# Fitting a nanobody to the strands and loops of demethylmenaquinone methyltransferase

This site posed a problem of mixed chemistry: hydrophobic side chains lay among histidines, asparagines, acidic residues and exposed backbone. A binder covering such a surface has to bury the greasy parts while compensating polar groups for the water they lose. The target was demethylmenaquinone methyltransferase from Listeria monocytogenes serotype 4a, and the binder was a 113-residue nanobody. All structures and binding effects here were predicted by computer, and none was measured.

Target sequence: MTETKEEKVHKVFEKISPSYDRMNSVISFKLHVKWRKETMKLMRVQKGTNVLDVCCGTADWSIMMAEEIGPEGHVTGLDFSENMLKVGREKVTEADLHNVELIHGNAMELPFPDNSFDYVTIGFGLRNVPDYMQVLREMYRVLKPGGQLACIDTSQPNIPGWKQVFNAYFRYVMPVFGKFFAKSYKEYSWLQESTREFPGMARLAEMFQEAGFSYVRYISHSGGASATHFGFKKKEQ

Starting nanobody: QVQLVESGGGLVQPGRSLRLSCAASGYDLSKSYSAWYRQAPGKQRELVASIWSSGRTMYADSVKGRFTISRDNGKNTVYLQMNSLKPEDTAVYYCNVDALSYWGQGTQVTVSS

This is the structural model for those sequences.
Amino acid sequence: MTETKEEKVHKVFEKISPSYDRMNSVISFKLHVKWRKETMKLMRVQKGTNVLDVCCGTADWSIMMAEEIGPEGHVTGLDFSENMLKVGREKVTEADLHNVELIHGNAMELPFPDNSFDYVTIGFGLRNVPDYMQVLREMYRVLKPGGQLACIDTSQPNIPGWKQVFNAYFRYVMPVFGKFFAKSYKEYSWLQESTREFPGMARLAEMFQEAGFSYVRYISHSGGASATHFGFKKKEQ
Amino acid sequence: QVQLVESGGGLVQPGRSLRLSCAASGYDLSKSYSAWYRQAPGKQRELVASIWSSGRTMYADSVKGRFTISRDNGKNTVYLQMNSLKPEDTAVYYCNVDALSYWGQGTQVTVSS
Repeated sequence: MTETKEEKVHKVFEKISPSYDRMNSVISFKLHVKWRKETMKLMRVQKGTNVLDVCCGTADWSIMMAEEIGPEGHVTGLDFSENMLKVGREKVTEADLHNVELIHGNAMELPFPDNSFDYVTIGFGLRNVPDYMQVLREMYRVLKPGGQLACIDTSQPNIPGWKQVFNAYFRYVMPVFGKFFAKSYKEYSWLQESTREFPGMARLAEMFQEAGFSYVRYISHSGGASATHFGFKKKEQ
Repeated sequence: QVQLVESGGGLVQPGRSLRLSCAASGYDLSKSYSAWYRQAPGKQRELVASIWSSGRTMYADSVKGRFTISRDNGKNTVYLQMNSLKPEDTAVYYCNVDALSYWGQGTQVTVSS
């Protein structure tokens, strides 16, 4: 019996969702916030716009986007994990935000019309989807002409020596730390393994182009620990 | 046990109106994302209109300005008001609730002379 990547990903995130958010806060909170803020600045996020946050998890980026676009804008967060969304809804309520709505949905079949959103974001979620190209095509479909996708995910370091440090962190530190704070050492080790299978920066940029995005570019963060890819849905002329 | 019952379909002439209803039991529509989809013979199912728990709405370009989705929380029912109907609107219309979760059995709409 072979478990699909979607089924395995679902099981892992359902088991660790409260611990996962706490672990991010302990290990990488400042880096996550920094990378998302840098990405939003480079996107030139505008007030009053309509945003879709795909694989929103516990809604960290959804909340940041909602604050940036202001009350005249709207953020929709979508995730496959009900446990993550339950936590995210609590965080939205605690932040007193009324322009965020979290939806239980599948990134492989986004439940929105064509040309619906000004911005689409996906933060650390693309590496976990069953079919990267299908999700990229769906995000392209729901973007308005002139709209922008930003995708943050882990990447291979490209600074001398940093690749060795980065790989050592994922190989030896992350699983041990997860074991210390959580019962599910196997789930944290799987997350490390999934990250190593993810396409590199140049290949992901090619995949963006294959999905139809224009003006594809990417930047690395923190010496290549993560990268952001940007793509536009070209306006028709 | 969640049940979605669509009604209001039928045969109508071009230019006329219909109102579809989707009554839910066992699920609170006021707290859900609801949508209407349609599927014409030989075509893929397409999203027509959606309504968020907040009351925000979105429409496919092909129906914008002609169709209106709404929700009556007191009756736990989602509606699709379809005005200025065209032959290309002929399809089976499906109610969908909570995106991944619940579908109705469909109601036929036929727009013909």

Numbering runs sequentially along each chain and follows no antibody scheme. Every substitution was in the nanobody, and each mutant was compared with the template, meaning the best design up to that point.

## Ser53 to Asn and Asp98 to Trp

Ser53 in CDR2 hydrogen-bonded to target Glu101 through both backbone and side chain, while Asp98 in CDR3 only grazed target His104. Changing them to Asn and Trp severely compromised predicted affinity, and the template was kept.

No reliable bound arrangement emerged, so there were no new contacts to interpret. Asn may have spoiled the hydrogen-bond geometry, or the bulky indole may not have fitted, but neither substitution could be singled out.

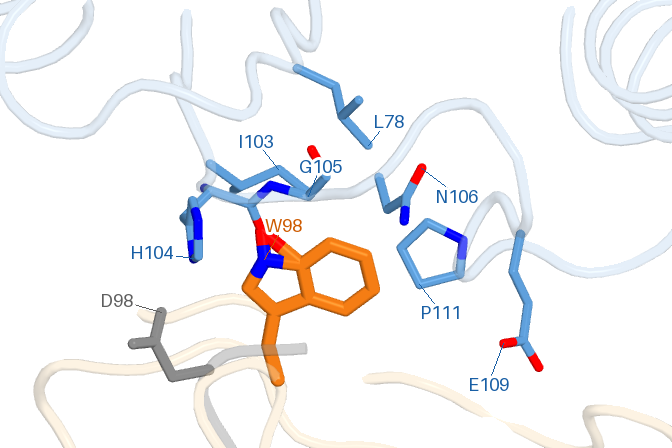
Asp98 to Trp near target Ile103, His104 and Pro111, with the old side chain in gray, the new one in orange and target residues in blue. Throughout, dashed lines are the polar contacts of just the one model drawn; the text goes by what most predictions agree on, which may be fewer bonds.

## Arg56 to Asn and Leu100 to Asp

Arg56 in CDR2 lay against target His74 and hydrogen-bonded to it. Leu100 in CDR3 nestled among target Phe80, His104, Gly105 and Asn106. Modeling suggested that Asn and Asp at these positions greatly loosened binding relative to the template, and neither was retained.

This mutant could not be placed on the target with confidence. Burying a carboxylate in place of leucine is usually costly, though shortening residue 56 may also have contributed.

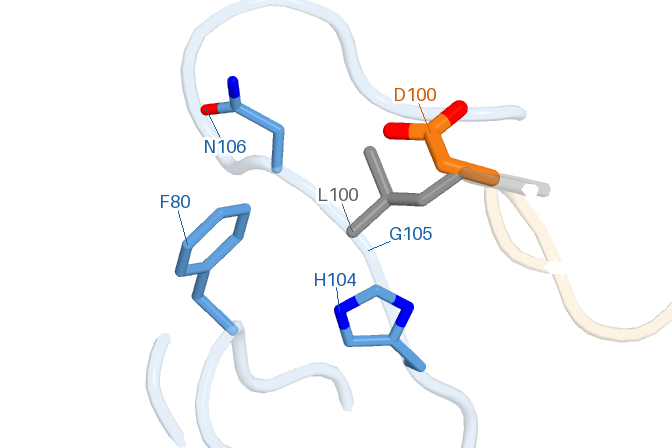
Leu100 to Asp beside target Phe80, His104, Gly105 and Asn106.

## Tyr33 to Gly

Tyr33 in CDR1 rested on target Ile103, Pro111 and Phe112 and hydrogen-bonded to that proline's backbone. With Gly in its place, the predicted interaction was undermined, so Tyr stayed.

Gly33 made no lasting contact, and binder Ser53 lost its hydrogen bonds to target Glu101. A new salt bridge from binder Arg45 to target Glu109 apparently did not compensate. The ring probably both covered the hydrophobic patch and helped seat CDR2.

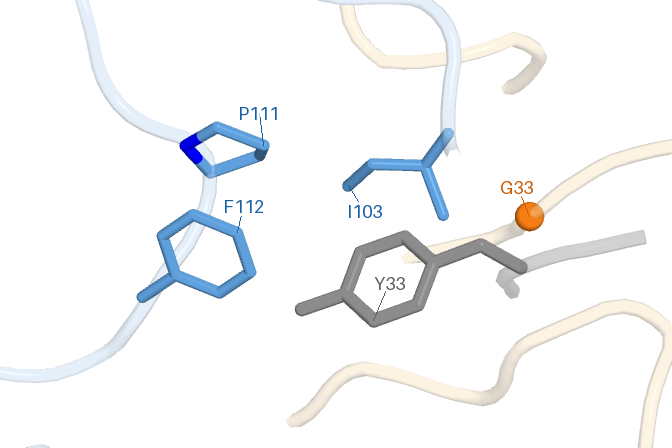
Tyr33 to Gly with target Ile103, Pro111 and Phe112.

## Ser54 to Arg

Ser54 in CDR2 hydrogen-bonded to target Glu101. The prediction was that, should Arg replace it, recognition would deteriorate. The template was unchanged.

Arg54 reached target His98 and bonded to the backbone of target Val100. Meanwhile, binder Tyr33 lost contact with target Phe112, and binder Ala99 with target Pro111. Accommodating the long, charged side chain may have drawn the nanobody away from more useful packing.

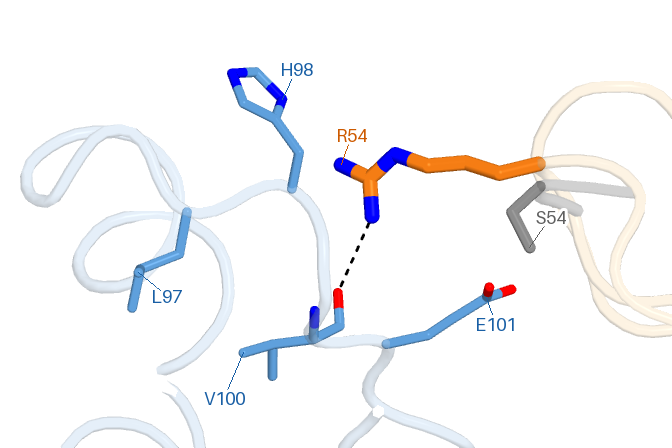
Ser54 to Arg with target Leu97, His98, Val100 and Glu101.

## Leu100 to Asp

Here Asp alone replaced the CDR3 leucine that touched target Phe80 and the stretch from His104 to Asn106. The direction for predicted binding was downward, and Leu was kept.

Asp100 lacked that packing and sat near the negative charge of target Glu82. Binder Ala99 picked up contacts with target Phe80 and His104, but binder Tyr33 lost much of its hold. Lost hydrophobic burial and charge repulsion were plausible causes. The decline was smaller than in the double mutant, suggesting that Asn56 had carried its own cost there.

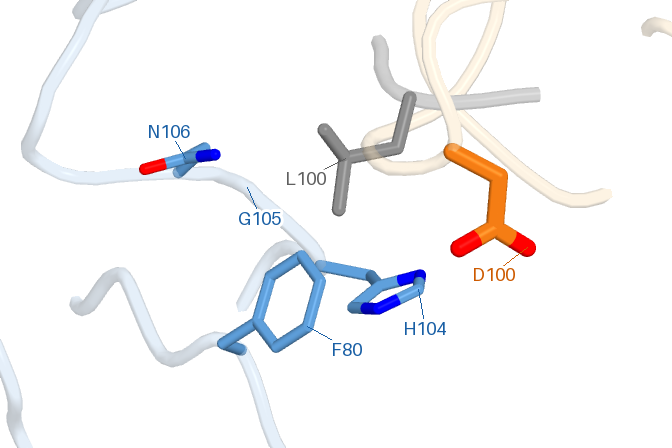
Leu100 to Asp among target Phe80, His104, Gly105 and Asn106.

## Tyr33 to Phe and Asp98 to Pro

Phe removed the hydroxyl through which Tyr33 bonded to the backbone of target Pro111, and Pro replaced an aspartate that brushed target His104. The double mutation essentially spared predicted affinity, and was not carried forward.

Phe33 still covered target Ile103, Pro111 and Phe112. Binder Pro98 now touched target Pro111, whose backbone found a new partner in binder Ser50. The ring seemed to matter more than the hydroxyl, although compensation by Pro98 could not be excluded.

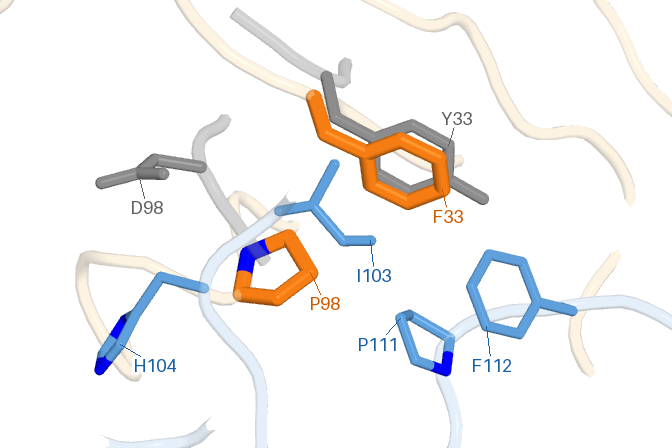
Tyr33 to Phe and Asp98 to Pro with target Ile103, His104, Pro111 and Phe112.

## Arg56 to Phe

Phe replaced the CDR2 arginine that leaned on and hydrogen-bonded to target His74. The modeled complex suggested little change in binding, and the template kept Arg.

Phe56 settled against target Asn50, while binder Trp52 took up contact with target His74. Positive charge therefore looked dispensable here, at least when another large side chain took its place.

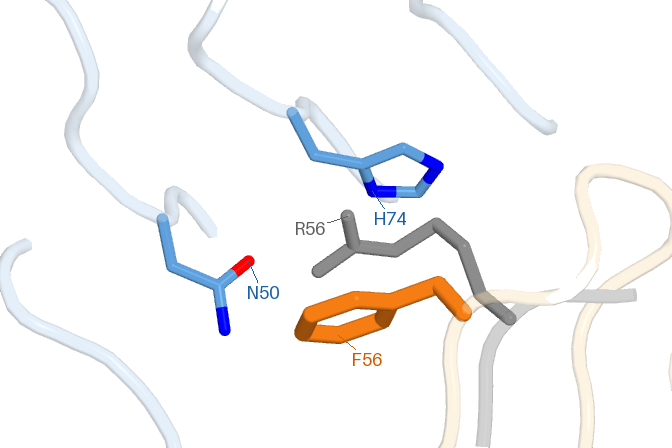
Arg56 to Phe beside target Asn50 and His74.

## Ala99 to Tyr

The methyl group of Ala99 in CDR3 sat against target Pro111. On substitution with Tyr, the computed interaction was badly undermined, so Ala remained.

Tyr99 lay on target Ile103 and His104 instead. Binder Tyr33 lost target Ile103 and Phe112, and binder Ser53 lost its backbone bond to target Glu101. The new ring probably competed with Tyr33 for the same surface and shifted the nanobody.

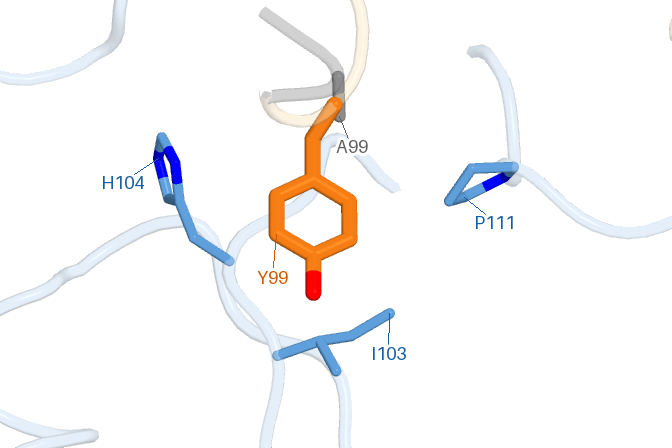
Ala99 to Tyr with target Ile103, His104 and Pro111, the old binder superimposed on the new pose.

## Tyr59 to Asn

Tyr59, at the end of CDR2, had only marginal contact with target Pro113. Were it changed to Asn, recognition was expected to improve, and this mutant became the template.

Asn59 was just as peripheral. Elsewhere, binder Tyr33 gained a backbone hydrogen bond to target Glu101, and binder Trp52 exchanged target Ile103 for His74 and Phe117, while some packing on target Pro111 disappeared. Local contacts did not explain the gain, which may have come from a reseating of the nanobody.

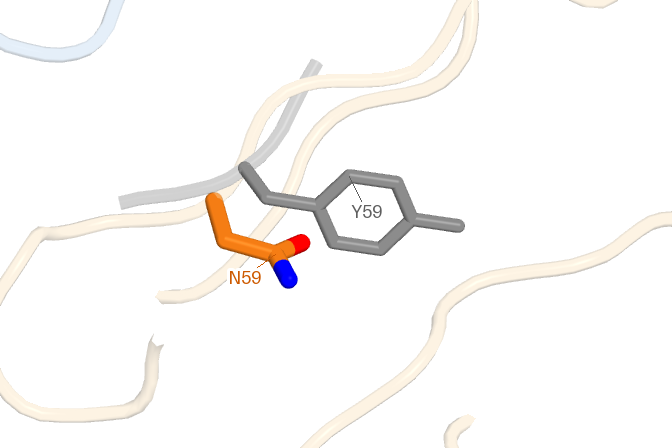
Tyr59 to Asn, with no target residue near enough to be drawn.

## Ser32 to Ala and Ser50 to Thr

Ser32 in CDR1 skimmed target Glu101, and Ser50 in CDR2 lay at the fringe of target Pro111 and Pro113. With Ala and Thr in their places, predicted binding moved upward, and both joined Asn59 in the template.

The new residues touched the target just as lightly, and binder Trp52 lost target Phe117, so the contacts offered no clear explanation. Either substitution might have steadied the binding loops from within.

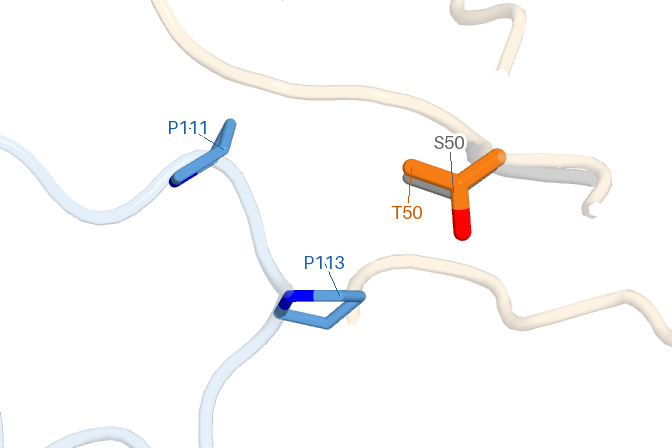
Ser50 to Thr near target Pro111 and Pro113.

## Arg56 to Asn and Leu100 to Phe

In this template, Arg56 hydrogen-bonded to target Asn50 and His74, and Leu100 supplemented its packing with a backbone-to-backbone bond to target His104. Mutation to Asn and Phe sharply compromised predicted affinity, and the pair was dropped.

Asn56 scarcely reached target His74. Phe100 left the leucine's niche for target Glu109 and Pro111, and binder Asp98 lost a bond to the backbone of target His104. Hydrophobicity without the matching shape may have been insufficient at position 100, but Asn56 could have shared the blame.

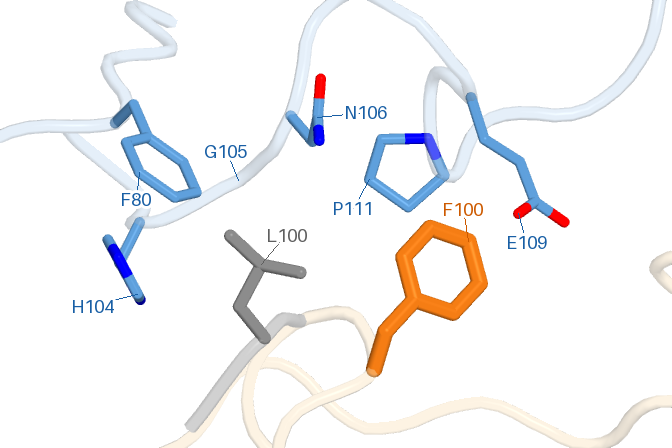
Leu100 to Phe with target Phe80, His104, Gly105, Asn106, Glu109 and Pro111.

## Tyr33 to Gln

Tyr33 now covered target Ile103 and Phe112 while bonding to target Glu101 and Pro111. The modeled complex suggested that Gln loosened binding greatly, and the template stood.

Gln33 still touched target Ile103 but left Phe112 and bonded to the backbone of target His104. Binder Asp98 and Leu100 both lost their bonds to that backbone. The amide probably did double harm, replacing the ring poorly and competing with CDR3.

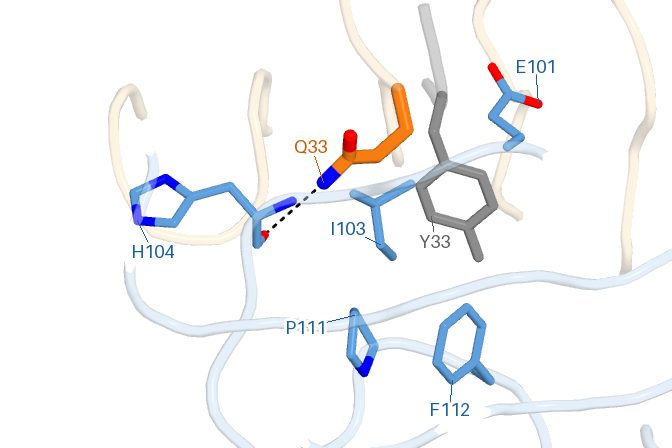
Tyr33 to Gln with target Glu101, Ile103, His104, Pro111 and Phe112.

## Ser54 to Phe

By this stage, Ser54 in CDR2 made only glancing contact with target Glu101. Owing to its replacement by Phe, the predicted interaction was reinforced, and the mutant became the template.

The ring spread over target His74, Asn99 and Glu101. Binder Trp52 regained target Phe117, and binder Arg56 moved its packing from target His74 to Asn50 and bonded to the backbone of target Ser116. Since Arg at position 54 had fared poorly, albeit on an earlier template, a flat, neutral surface probably mattered more than size alone.

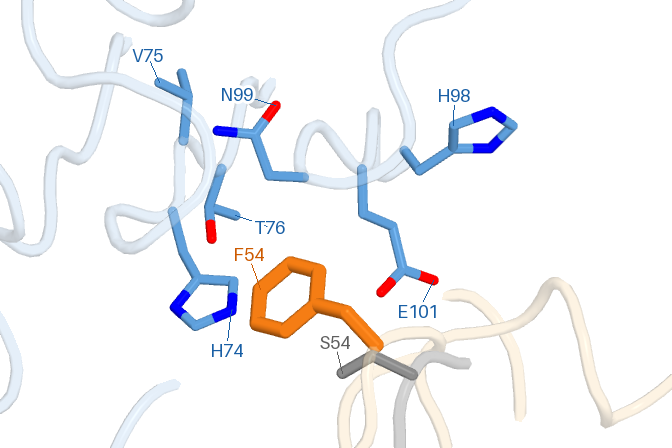
Ser54 to Phe with target His74, Thr76, His98, Asn99 and Glu101.

## Ser101 to Asp

Ser101 in CDR3 hydrogen-bonded to target His104. Should Asp take its place, recognition was predicted to continue almost unaltered, so Ser was retained.

Asp101 kept the bond and added packing against that histidine, but brought a negative charge near target Glu82. The extra contact and the repulsion may have roughly cancelled.

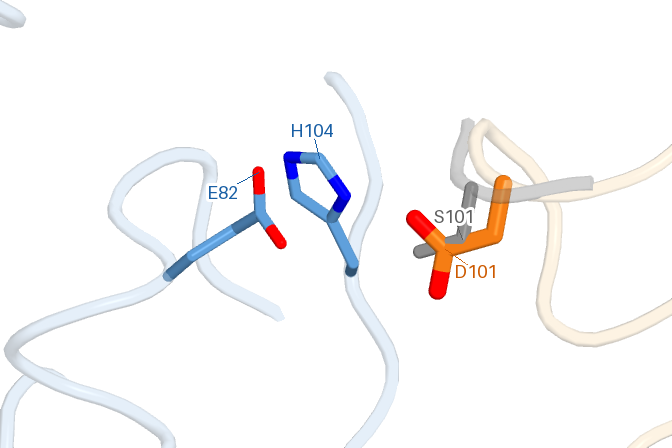
Ser101 to Asp near target Glu82 and His104.

## Tyr33 to Gly in the Phe54 template

Gly removed the side chain that covered target Ile103 and Phe112 and bonded to the backbone of target Pro111. Predicted binding went down, and Tyr was kept.

Gly33 preserved the backbone bond to target Glu101, and binder Thr50 gained contact with target Pro113. As in the starting design, nothing appeared to replace the ring.

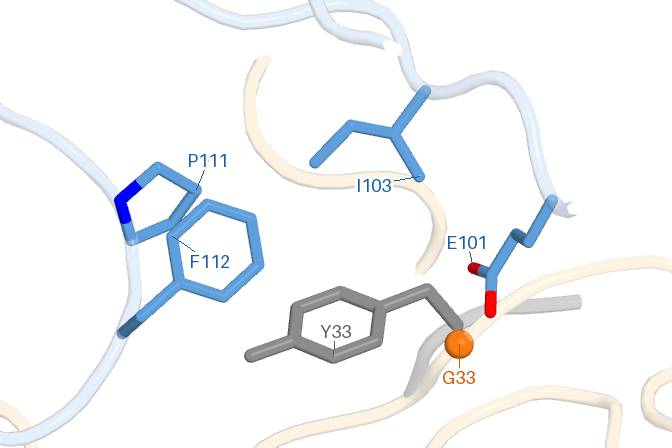
Tyr33 to Gly with target Glu101, Ile103, Pro111 and Phe112.

## The resulting design and what the target favored

The best design combined Ser32 to Ala, Ser50 to Thr, Ser54 to Phe and Tyr59 to Asn. It was predicted to bind far better than the starting nanobody, with a confidently modeled interface.

Final nanobody: QVQLVESGGGLVQPGRSLRLSCAASGYDLSKAYSAWYRQAPGKQRELVATIWSFGRTMNADSVKGRFTISRDNGKNTVYLQMNSLKPEDTAVYYCNVDALSYWGQGTQVTVSS

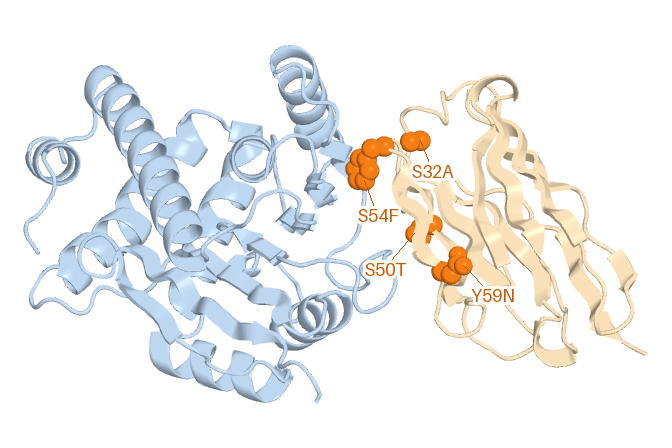
The whole final complex, with the target in pale blue, the binder in pale orange and side chains that differ from the start as orange spheres.

The predictions favored an aromatic ring at binder position 33, over target Ile103 and Phe112, and leucine at binder position 100, against target Phe80 and His104 to Asn106. Nearby, small Ala99 fitted against target Pro111. Binder Asp98 and Ser101 hydrogen-bonded to target His104, and Asp98 also formed a salt bridge with target Arg89.

In CDR2, the favored arrangement had Ser53 bonding to target Glu101, a neutral aromatic at 54 and a large residue at 56, where Arg and Phe performed similarly. Binder Trp52, Met58 and framework Leu47 covered the target loop from Phe112 to Phe117, although they were never varied. Peripheral positions also mattered, with Asn59 and the Ala32 and Thr50 pair improving predicted binding for unclear reasons.

The predictions argued against Gly or Gln at binder position 33, Arg at 54, Tyr at 99 and Asp at 100. Asn53, Asn56, Trp98 and Phe100 appeared only in unfavorable pairs, so the case against each was weaker. Across this site, a new contact was seldom predicted to pay when it displaced the ring at 33 or the leucine at 100.